User: A tryptophan flanked by arginines marks one helix of the bacterial ribonuclease VapC. How does a 73-residue minibinder sit against that surface?

Target sequence: MYLVDTDVISEARKGADGNAGVQSFFAQAARSQAQLYLSAITIGELRQGVERIRHRGDRMQAQRLERWLLRLTVAYADRILPLDEETAQVWGRLRVPNPENPLEKQIAATALIHELTVVTRNVDHLAPTGVRVVNPFT

Starting binder: GYEDLSPEQQALFDRALNELAFEPEIQEMLITDLEGFQAQEDEVMDAFDEKGVDDYDTALEIAEEIFQRYLNR

Co-folded model of the target and the binder:
């Protein structure tokens, strides 16, 4: 069971133009019917991306990506995991002694609570947390 | 595109696409093939405009047919 990080989602949506390892990971996940989860933090990062495009004035692209984001949240409504109080307690522990990368550590905290493997490019940032990690980028 | 649809057609389009988002193959497409997903959305919108779609059952039938044709290619 996997928790998919923002950088992997952003790469995956490129389809065939994206990283071959990322495409292979999702093809295998689909064949095995693997459960894929998202953090609410990831949804927030994707929304930030939409708002950046809107802010720079590319309204048509922002609208298309916004519709995609809304479809994704409908499709994965029961698989978007919140940062609840229990997860926040784990998140606090992960930031001592090293407070760096707090958003990535929120992802790790979510994965630890739910016994998920994080799918991400950023293996080194998560290694100290003890969370299971896969880097599909190769 | 979407802005070319009437407000009523936009609502039918969004409702139909939200229903399709519960299908497992379309859920995977949303993550792994955004370009393909958006191309099928464009075909659905063109069909809505061409046929003057004004009811949900027709909207859903057209959207389902277009997406399934792509998924079965």
């Amino acid at each position: 069971m996997y928790l998919v990080d923002t950088d992997v989602i952003s790469e995956a949506r490129k389809g065939a133009d994206g990283n071959a390892g990322v495409q292979s990971f999702f093809a295998q996940a689909a064949r095995s019917q693997a459960q894929l989860y998202l953090s609410a933090i990831t949804i927030g990062e994707l929304r930030q991306g939409v708002e950046r495009i809107r802010h720079r004035g590319d309204r048509m692209q922002a609208q298309r990506l916004e519709r995609w984001l809304l479809r994704l949240t409908v499709a994965y409504a029961d698989r978007i995991l919140p940062l609840d109080e229990e997860t926040a307690q784990v998140w606090g522990r992960l930031r001592v002694p090293n407070p760096e990368n707090p958003l990535e550590k929120q992802i790790a905290a979510t994965a630890l609570i739910h016994e998920l493997t994080v799918v991400t490019r950023n293996v080194d940032h998560l290694a100290p947390t003890g969370v299971r990690v896969v880097n599909p980028f190769t | 595109g979407y802005e070319d649809l009437s407000p009523e057609q936009q609502a039918l389009f969004d409702r139909a696409l939200n229903e399709l988002a519960f299908e497992p193959e379309i859920q995977e497409m949303l993550i792994t093939d955004l370009e393909g997903f958006q191309a099928q959305e464009d075909e659905v919108m063109d069909a809505f405009d061409e046929k003057g779609v004004d009811d949900y059952d027709t909207a859903l039938e057209i959207a389902e047919e277009i997406f399934q044709r792509y998924l079965n290619r």

Advisor: The binder's first three helices meet the target's Trp68, its neighbors Arg64, Arg67 and Arg71, and a hydrophobic patch around Phe26 and Tyr76. Every structure and outcome here is computed, with none measured at the bench. Each trial is compared with the working design, the best so far.

User: What does Asp14Tyr do in the binder's first helix?

Advisor: Predicted affinity falls sharply. Asp14 forms a salt bridge with the target's Arg71, whereas the tyrosine variant has no reliable pose. A bulky, neutral ring probably cannot replace that charge pairing.

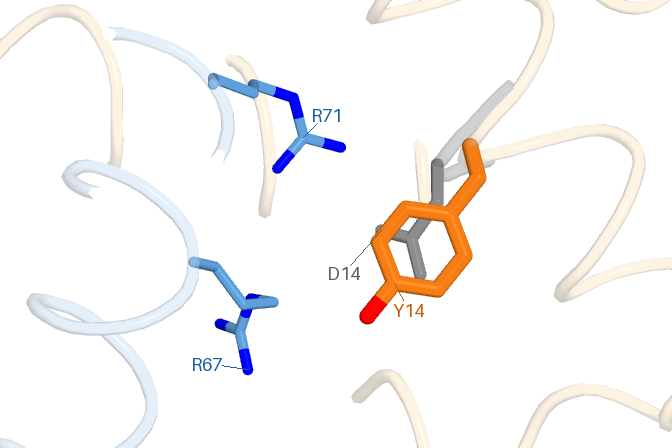
Asp14Tyr beside the target's Arg67 and Arg71, with the old side chain gray, the new one orange and target residues blue. Only one of the repeated predictions is pictured each time, with dashes for its possible hydrogen bonds; the discussion ignores those that don't recur across predictions.

User: And Gln27Ile, in the second helix?

Advisor: It is predicted to diminish binding greatly. Gln27 lies against the target's Ala75 and Tyr76, hydrogen bonding to Arg79 and the backbone of Ala75. With isoleucine, the binder's placement becomes uncertain. A shorter side chain that branches near the backbone may fit poorly here.

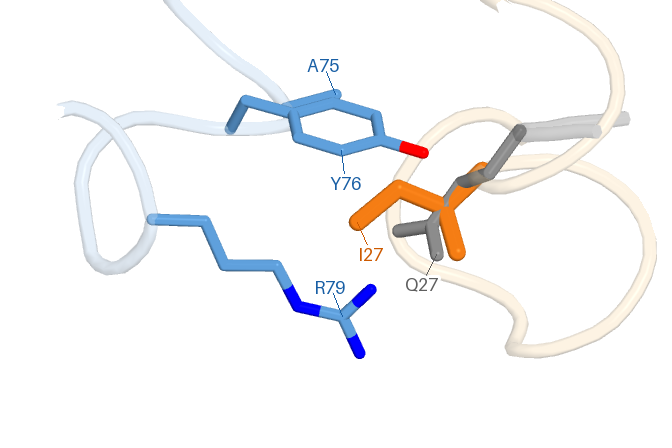
Gln27Ile with the target's Ala75, Tyr76 and Arg79.

User: What about Leu30Tyr, along the same helix?

Advisor: Predicted affinity drops steeply. Leu30 rests on the target's Arg71, and its backbone hydrogen bonds to Trp68. The variant yields no dependable pose, perhaps because tyrosine is too large for the space.

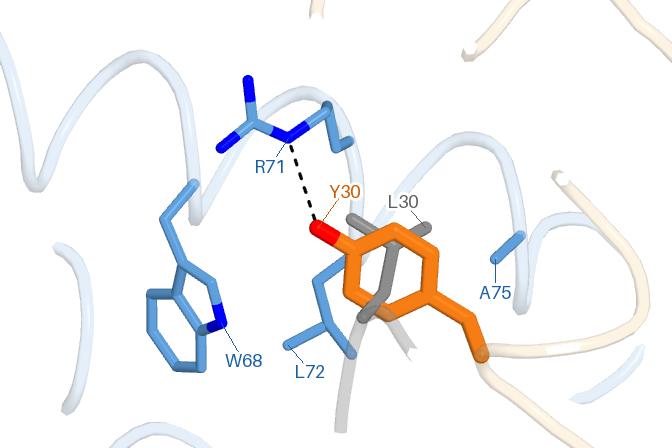
Leu30Tyr among the target's Trp68, Arg71, Leu72 and Ala75.

User: How does Glu28Gln fare, also in that helix?

Advisor: Predicted affinity rises, and the substitution joins the working design. Glu28 only grazes the target's Ala30 and Tyr76, and glutamine also brushes Phe26 and Ala27. Such faint contacts explain little, though a neutral amide may suit this nonpolar patch better than a charge.

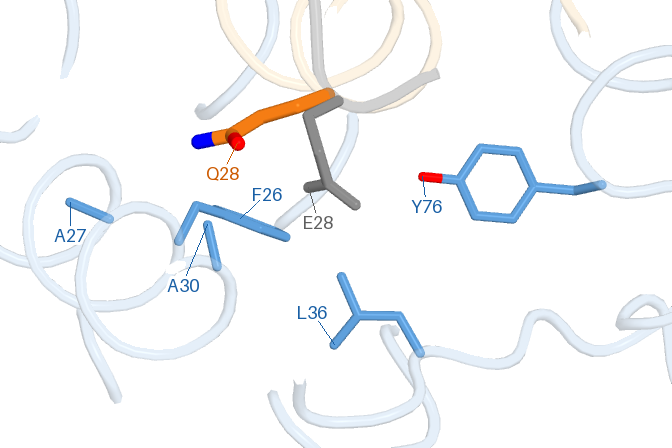
Glu28Gln near the target's Phe26, Ala27, Ala30 and Tyr76.

User: What happens with Glu41Leu, in the third helix?

Advisor: A large fall in affinity is predicted. Glu41 only skims the target's Arg67 and Arg71 in this model, although it forms a salt bridge with Arg71 in the starting complex. Leucine leaves the pose unresolved, suggesting that the negative charge matters even without close contact.

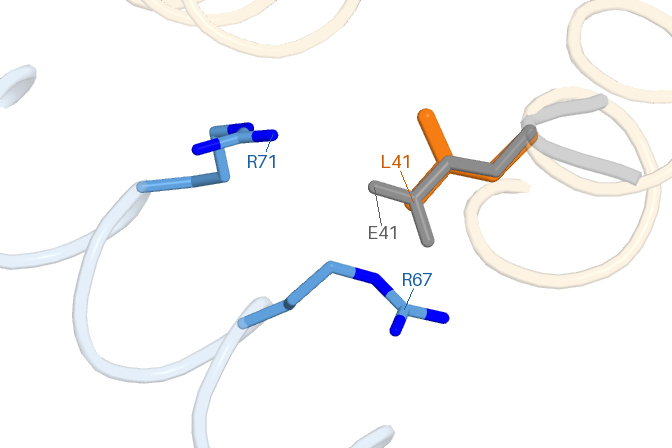
Glu41Leu, laid onto the earlier design's pose, with the target's Arg67 and Arg71.

User: And Tyr2Gln, in the binder's opening loop?

Advisor: Predicted affinity holds steady, so Tyr2 stays. The ring leans on the target's Arg67, while glutamine hydrogen bonds to it, apparently an even exchange.

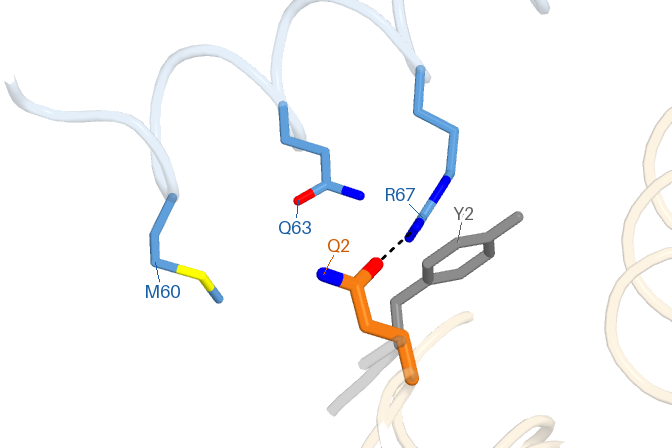
Tyr2Gln near the target's Met60, Gln63 and Arg67.

User: Back at position 27, what does Gln27Met do?

Advisor: Predicted binding is about the same, and Gln27 remains. Methionine gives up the side-chain hydrogen bonds but lies against the target's Ala75, Tyr76 and Arg79, while other contacts come and go. Set beside isoleucine, this suggests that a long, flexible shape matters more than polarity.

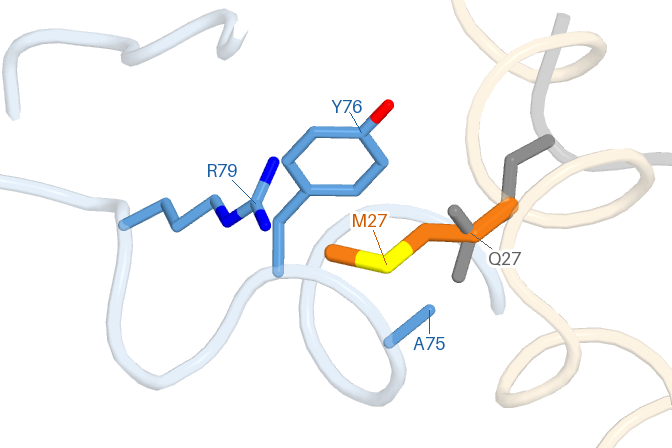
Gln27Met with the target's Ala75, Tyr76 and Arg79.

User: What about Leu17Asp, in the first helix?

Advisor: It leaves predicted affinity essentially unchanged and is not kept. Leu17 touches the target's Arg71, and aspartate preserves that contact while adding a salt bridge. The cost of stripping water from the new charge may offset the attraction.

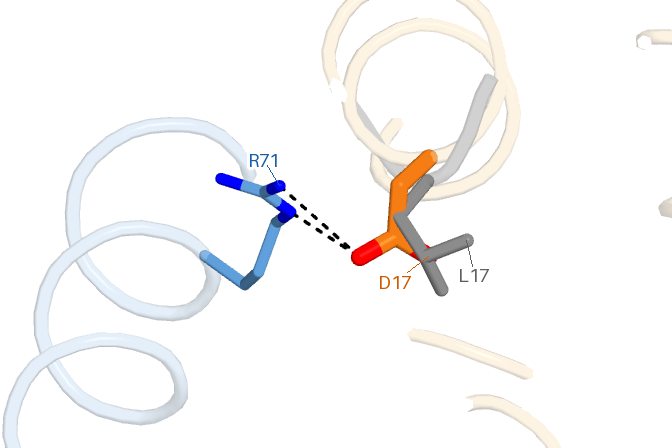
Leu17Asp beside the target's Arg71.

User: And Leu17Ile?

Advisor: This is predicted to boost binding, and it enters the working design. Both side chains rest on the target's Arg71. Elsewhere, the binder's Phe22 gains contact with the target's Val74, and its Leu30 with Leu72, while its Ala21 leaves Ala75 and its Ile31 leaves Ile9. The same shifts accompany Gln27Met without benefit, so the contacts don't settle the cause.

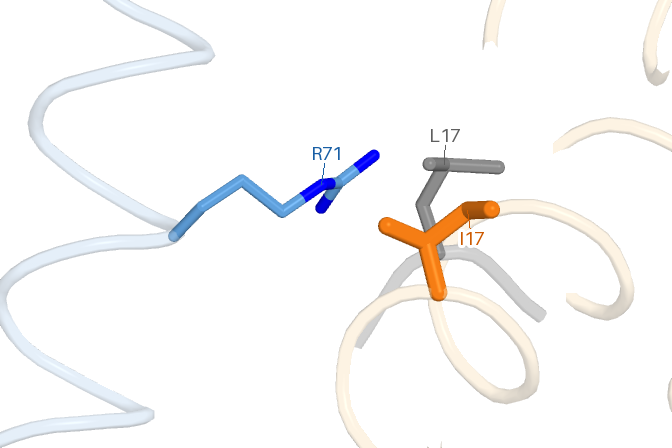
Leu17Ile beside the target's Arg71.

User: How does Glu41Trp turn out?

Advisor: Predicted affinity falls a long way. In the current working design, Glu41 forms salt bridges with the target's Arg67 and Arg71. Tryptophan can stack on arginine in principle, but it lacks the charge, and no trustworthy pose emerges.

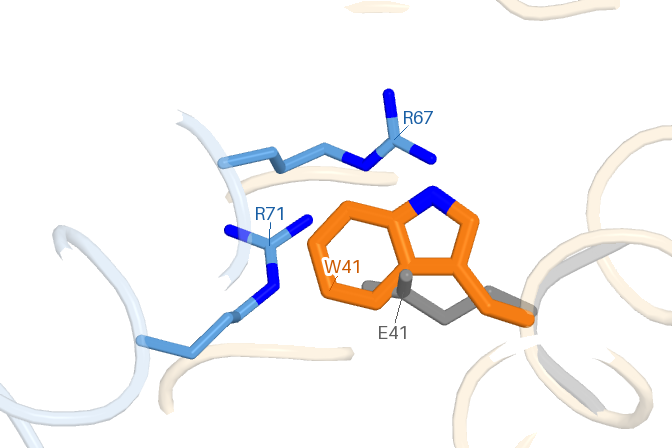
Glu41Trp, laid onto the earlier design's pose, with the target's Arg67 and Arg71.

User: And Glu41Lys?

Advisor: It is predicted to diminish binding severely. Lysine puts a positive charge where glutamate pairs with the target's arginines, and the pose is again uncertain. Repulsion may contribute, but the loss of the acid is what leucine, tryptophan and lysine share.

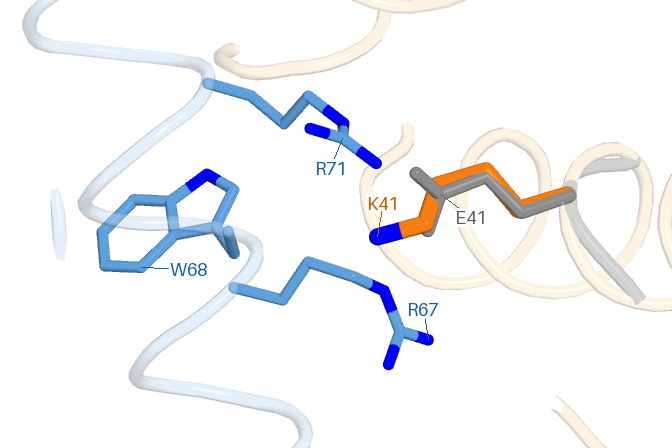
Glu41Lys, laid onto the earlier design's pose, with the target's Arg67, Trp68 and Arg71.

User: What does Thr32Gln do in the second helix?

Advisor: Predicted affinity falls markedly. Both threonine and glutamine touch the target's Phe26. The neighboring binder residue, Ile31, gains contact with the target's Leu72 but loses its backbone hydrogen bond to Arg13. The longer side chain may displace this segment, though that hardly explains so large a drop.

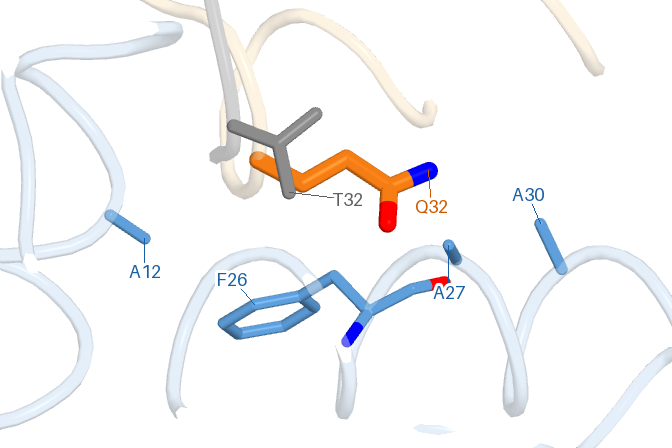
Thr32Gln near the target's Ala12, Phe26, Ala27 and Ala30.

User: Returning to the loop, what about Tyr2Trp?

Advisor: Predicted affinity falls. Tyr2 now only grazes the target's Arg67, whereas tryptophan presses against it. Meanwhile, the binder's Glu41 loses its salt bridge to Arg67, and its Ile31 loses the backbone bond to Arg13. The larger ring may disturb the arginine in a way that glutamine does not.

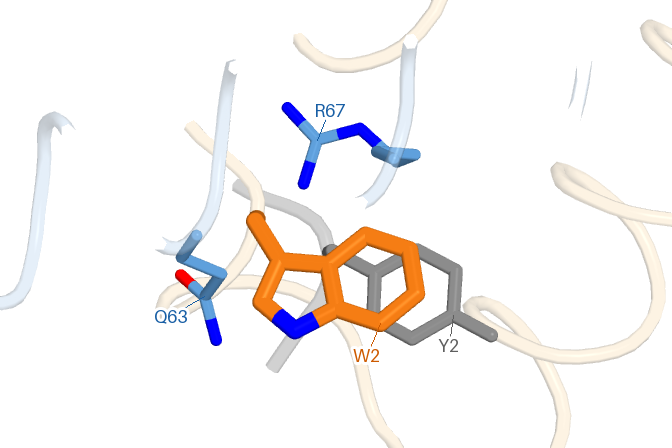
Tyr2Trp with the target's Gln63 and Arg67.

User: And Asp42Glu, in the third helix?

Advisor: This substitution is predicted to diminish binding. Asp42 forms a salt bridge with the target's Arg64, but glutamate finds no lasting partner. The binder's links from Glu41 to Arg67 and from Ile31 to Arg13 also disappear. Since the charge is unchanged, side-chain length is the likely issue.

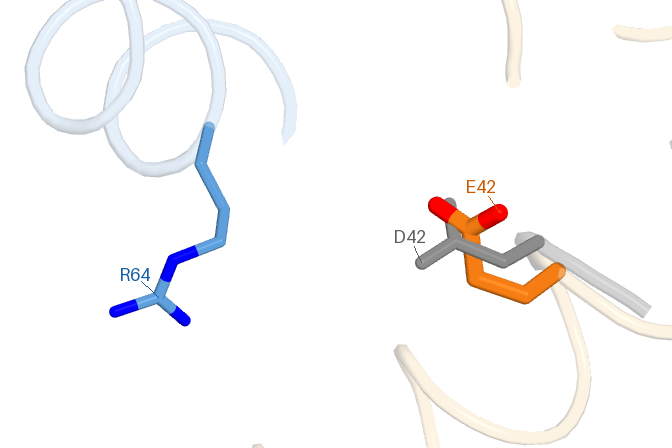
Asp42Glu near the target's Arg64.

User: What comes of Asp14Gln?

Advisor: Predicted affinity falls heavily. Glutamine still reaches the target's Arg71, but with a neutral hydrogen bond in place of the salt bridge. Together with the tyrosine result, this points to a need for negative charge.

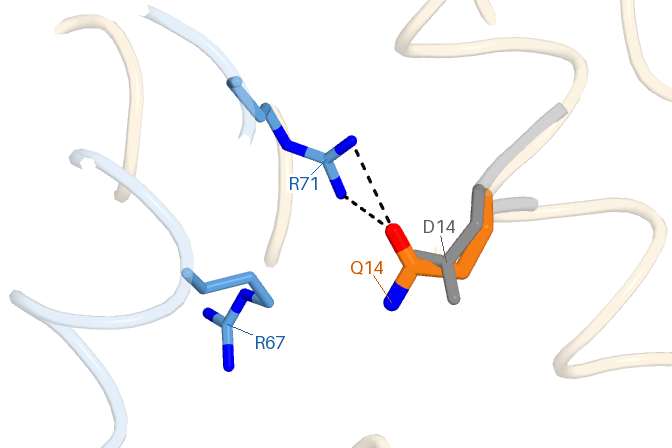
Asp14Gln with the target's Arg67 and Arg71.

User: How about Ile31Met, in the second helix?

Advisor: Predicted affinity rises, and the working design takes on methionine. Ile31 contacts the target's Phe26 and Tyr76. Methionine keeps those contacts and the backbone bond to Arg13 while also reaching Ile9 and Leu72, so its flexible chain probably fills the hydrophobic pocket better. Nearby, the binder's Gln28 gains a hydrogen bond to the backbone of the target's Phe26, though its Gln27 slips off Tyr76.

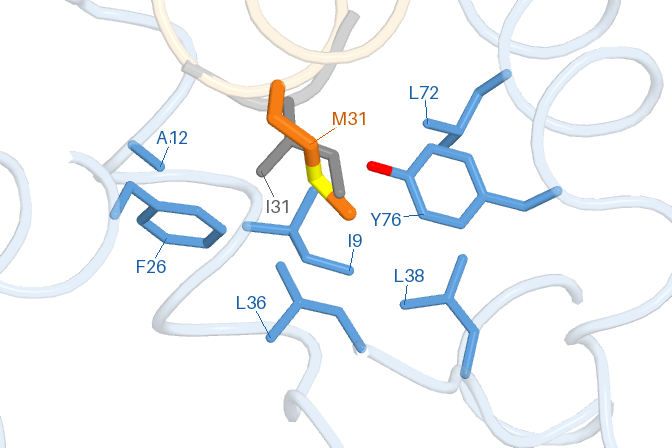
Ile31Met among the target's Ile9, Phe26, Leu72 and Tyr76.

User: And Thr32Tyr, next door?

Advisor: The prediction is a steep fall in affinity. Thr32 sits against the target's Phe26 and now makes a backbone hydrogen bond with Gly15. The tyrosine variant cannot be placed reliably. Like glutamine, it is bigger than threonine, which suggests that room is limited.

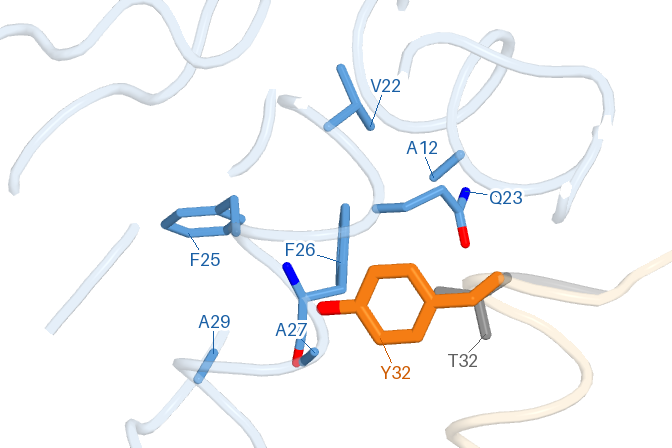
Thr32Tyr, laid onto the earlier design's pose, near the target's Ala12, Gln23 and Phe26.

User: What does Glu3Ala do in the opening loop?

Advisor: Predicted affinity hardly moves, and Glu3 stays. Glutamate just brushes the target's Met60 and Gln63, and alanine makes no persistent contact, so this position seems to contribute little.

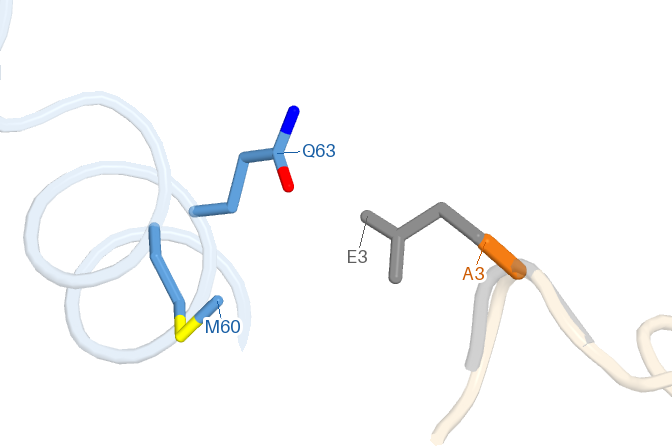
Glu3Ala near the target's Met60 and Gln63.

User: Which design is best overall?

Advisor: The one combining Glu28Gln, Leu17Ile and Ile31Met. Its predicted affinity is far above the starting binder's, and its interface is modelled with confidence.

Final binder: GYEDLSPEQQALFDRAINELAFEPEIQQMLMTDLEGFQAQEDEVMDAFDEKGVDDYDTALEIAEEIFQRYLNR

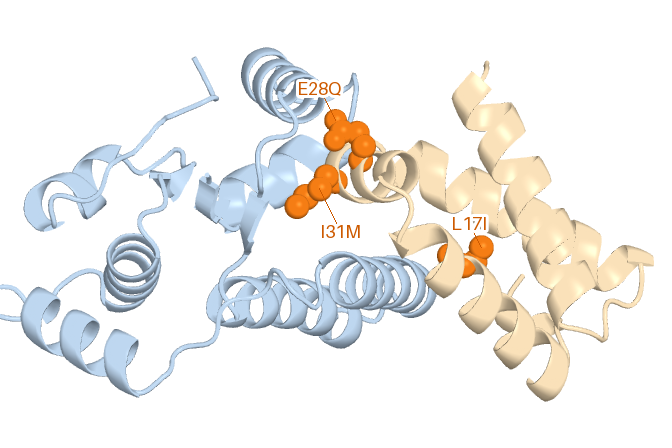
The whole final complex, with the target pale blue, the binder pale orange and side chains that differ from the start as orange spheres.

User: So what does this target want from a binder?

Advisor: The predictions favor well-placed acids facing the target's arginines: the binder's Asp14 at Arg71, Glu41 at Arg67 and Arg71, and the short Asp42 at Arg64. An added acid at binder position 17 brings no predicted gain, and isoleucine is preferred there.

For the hydrophobic pocket formed by the target's Ile9, Phe26, Leu72 and Tyr76, they favor a flexible methionine at binder position 31. Around it, the binder does best with leucine at 30, a small threonine at 32, neutral glutamine at 28 and a long, unbranched side chain at 27.

The predictions argue against removing the charge at binder positions 14 or 41, lengthening the acid at 42, placing isoleucine at 27, or adding bulk at 2, 30 or 32.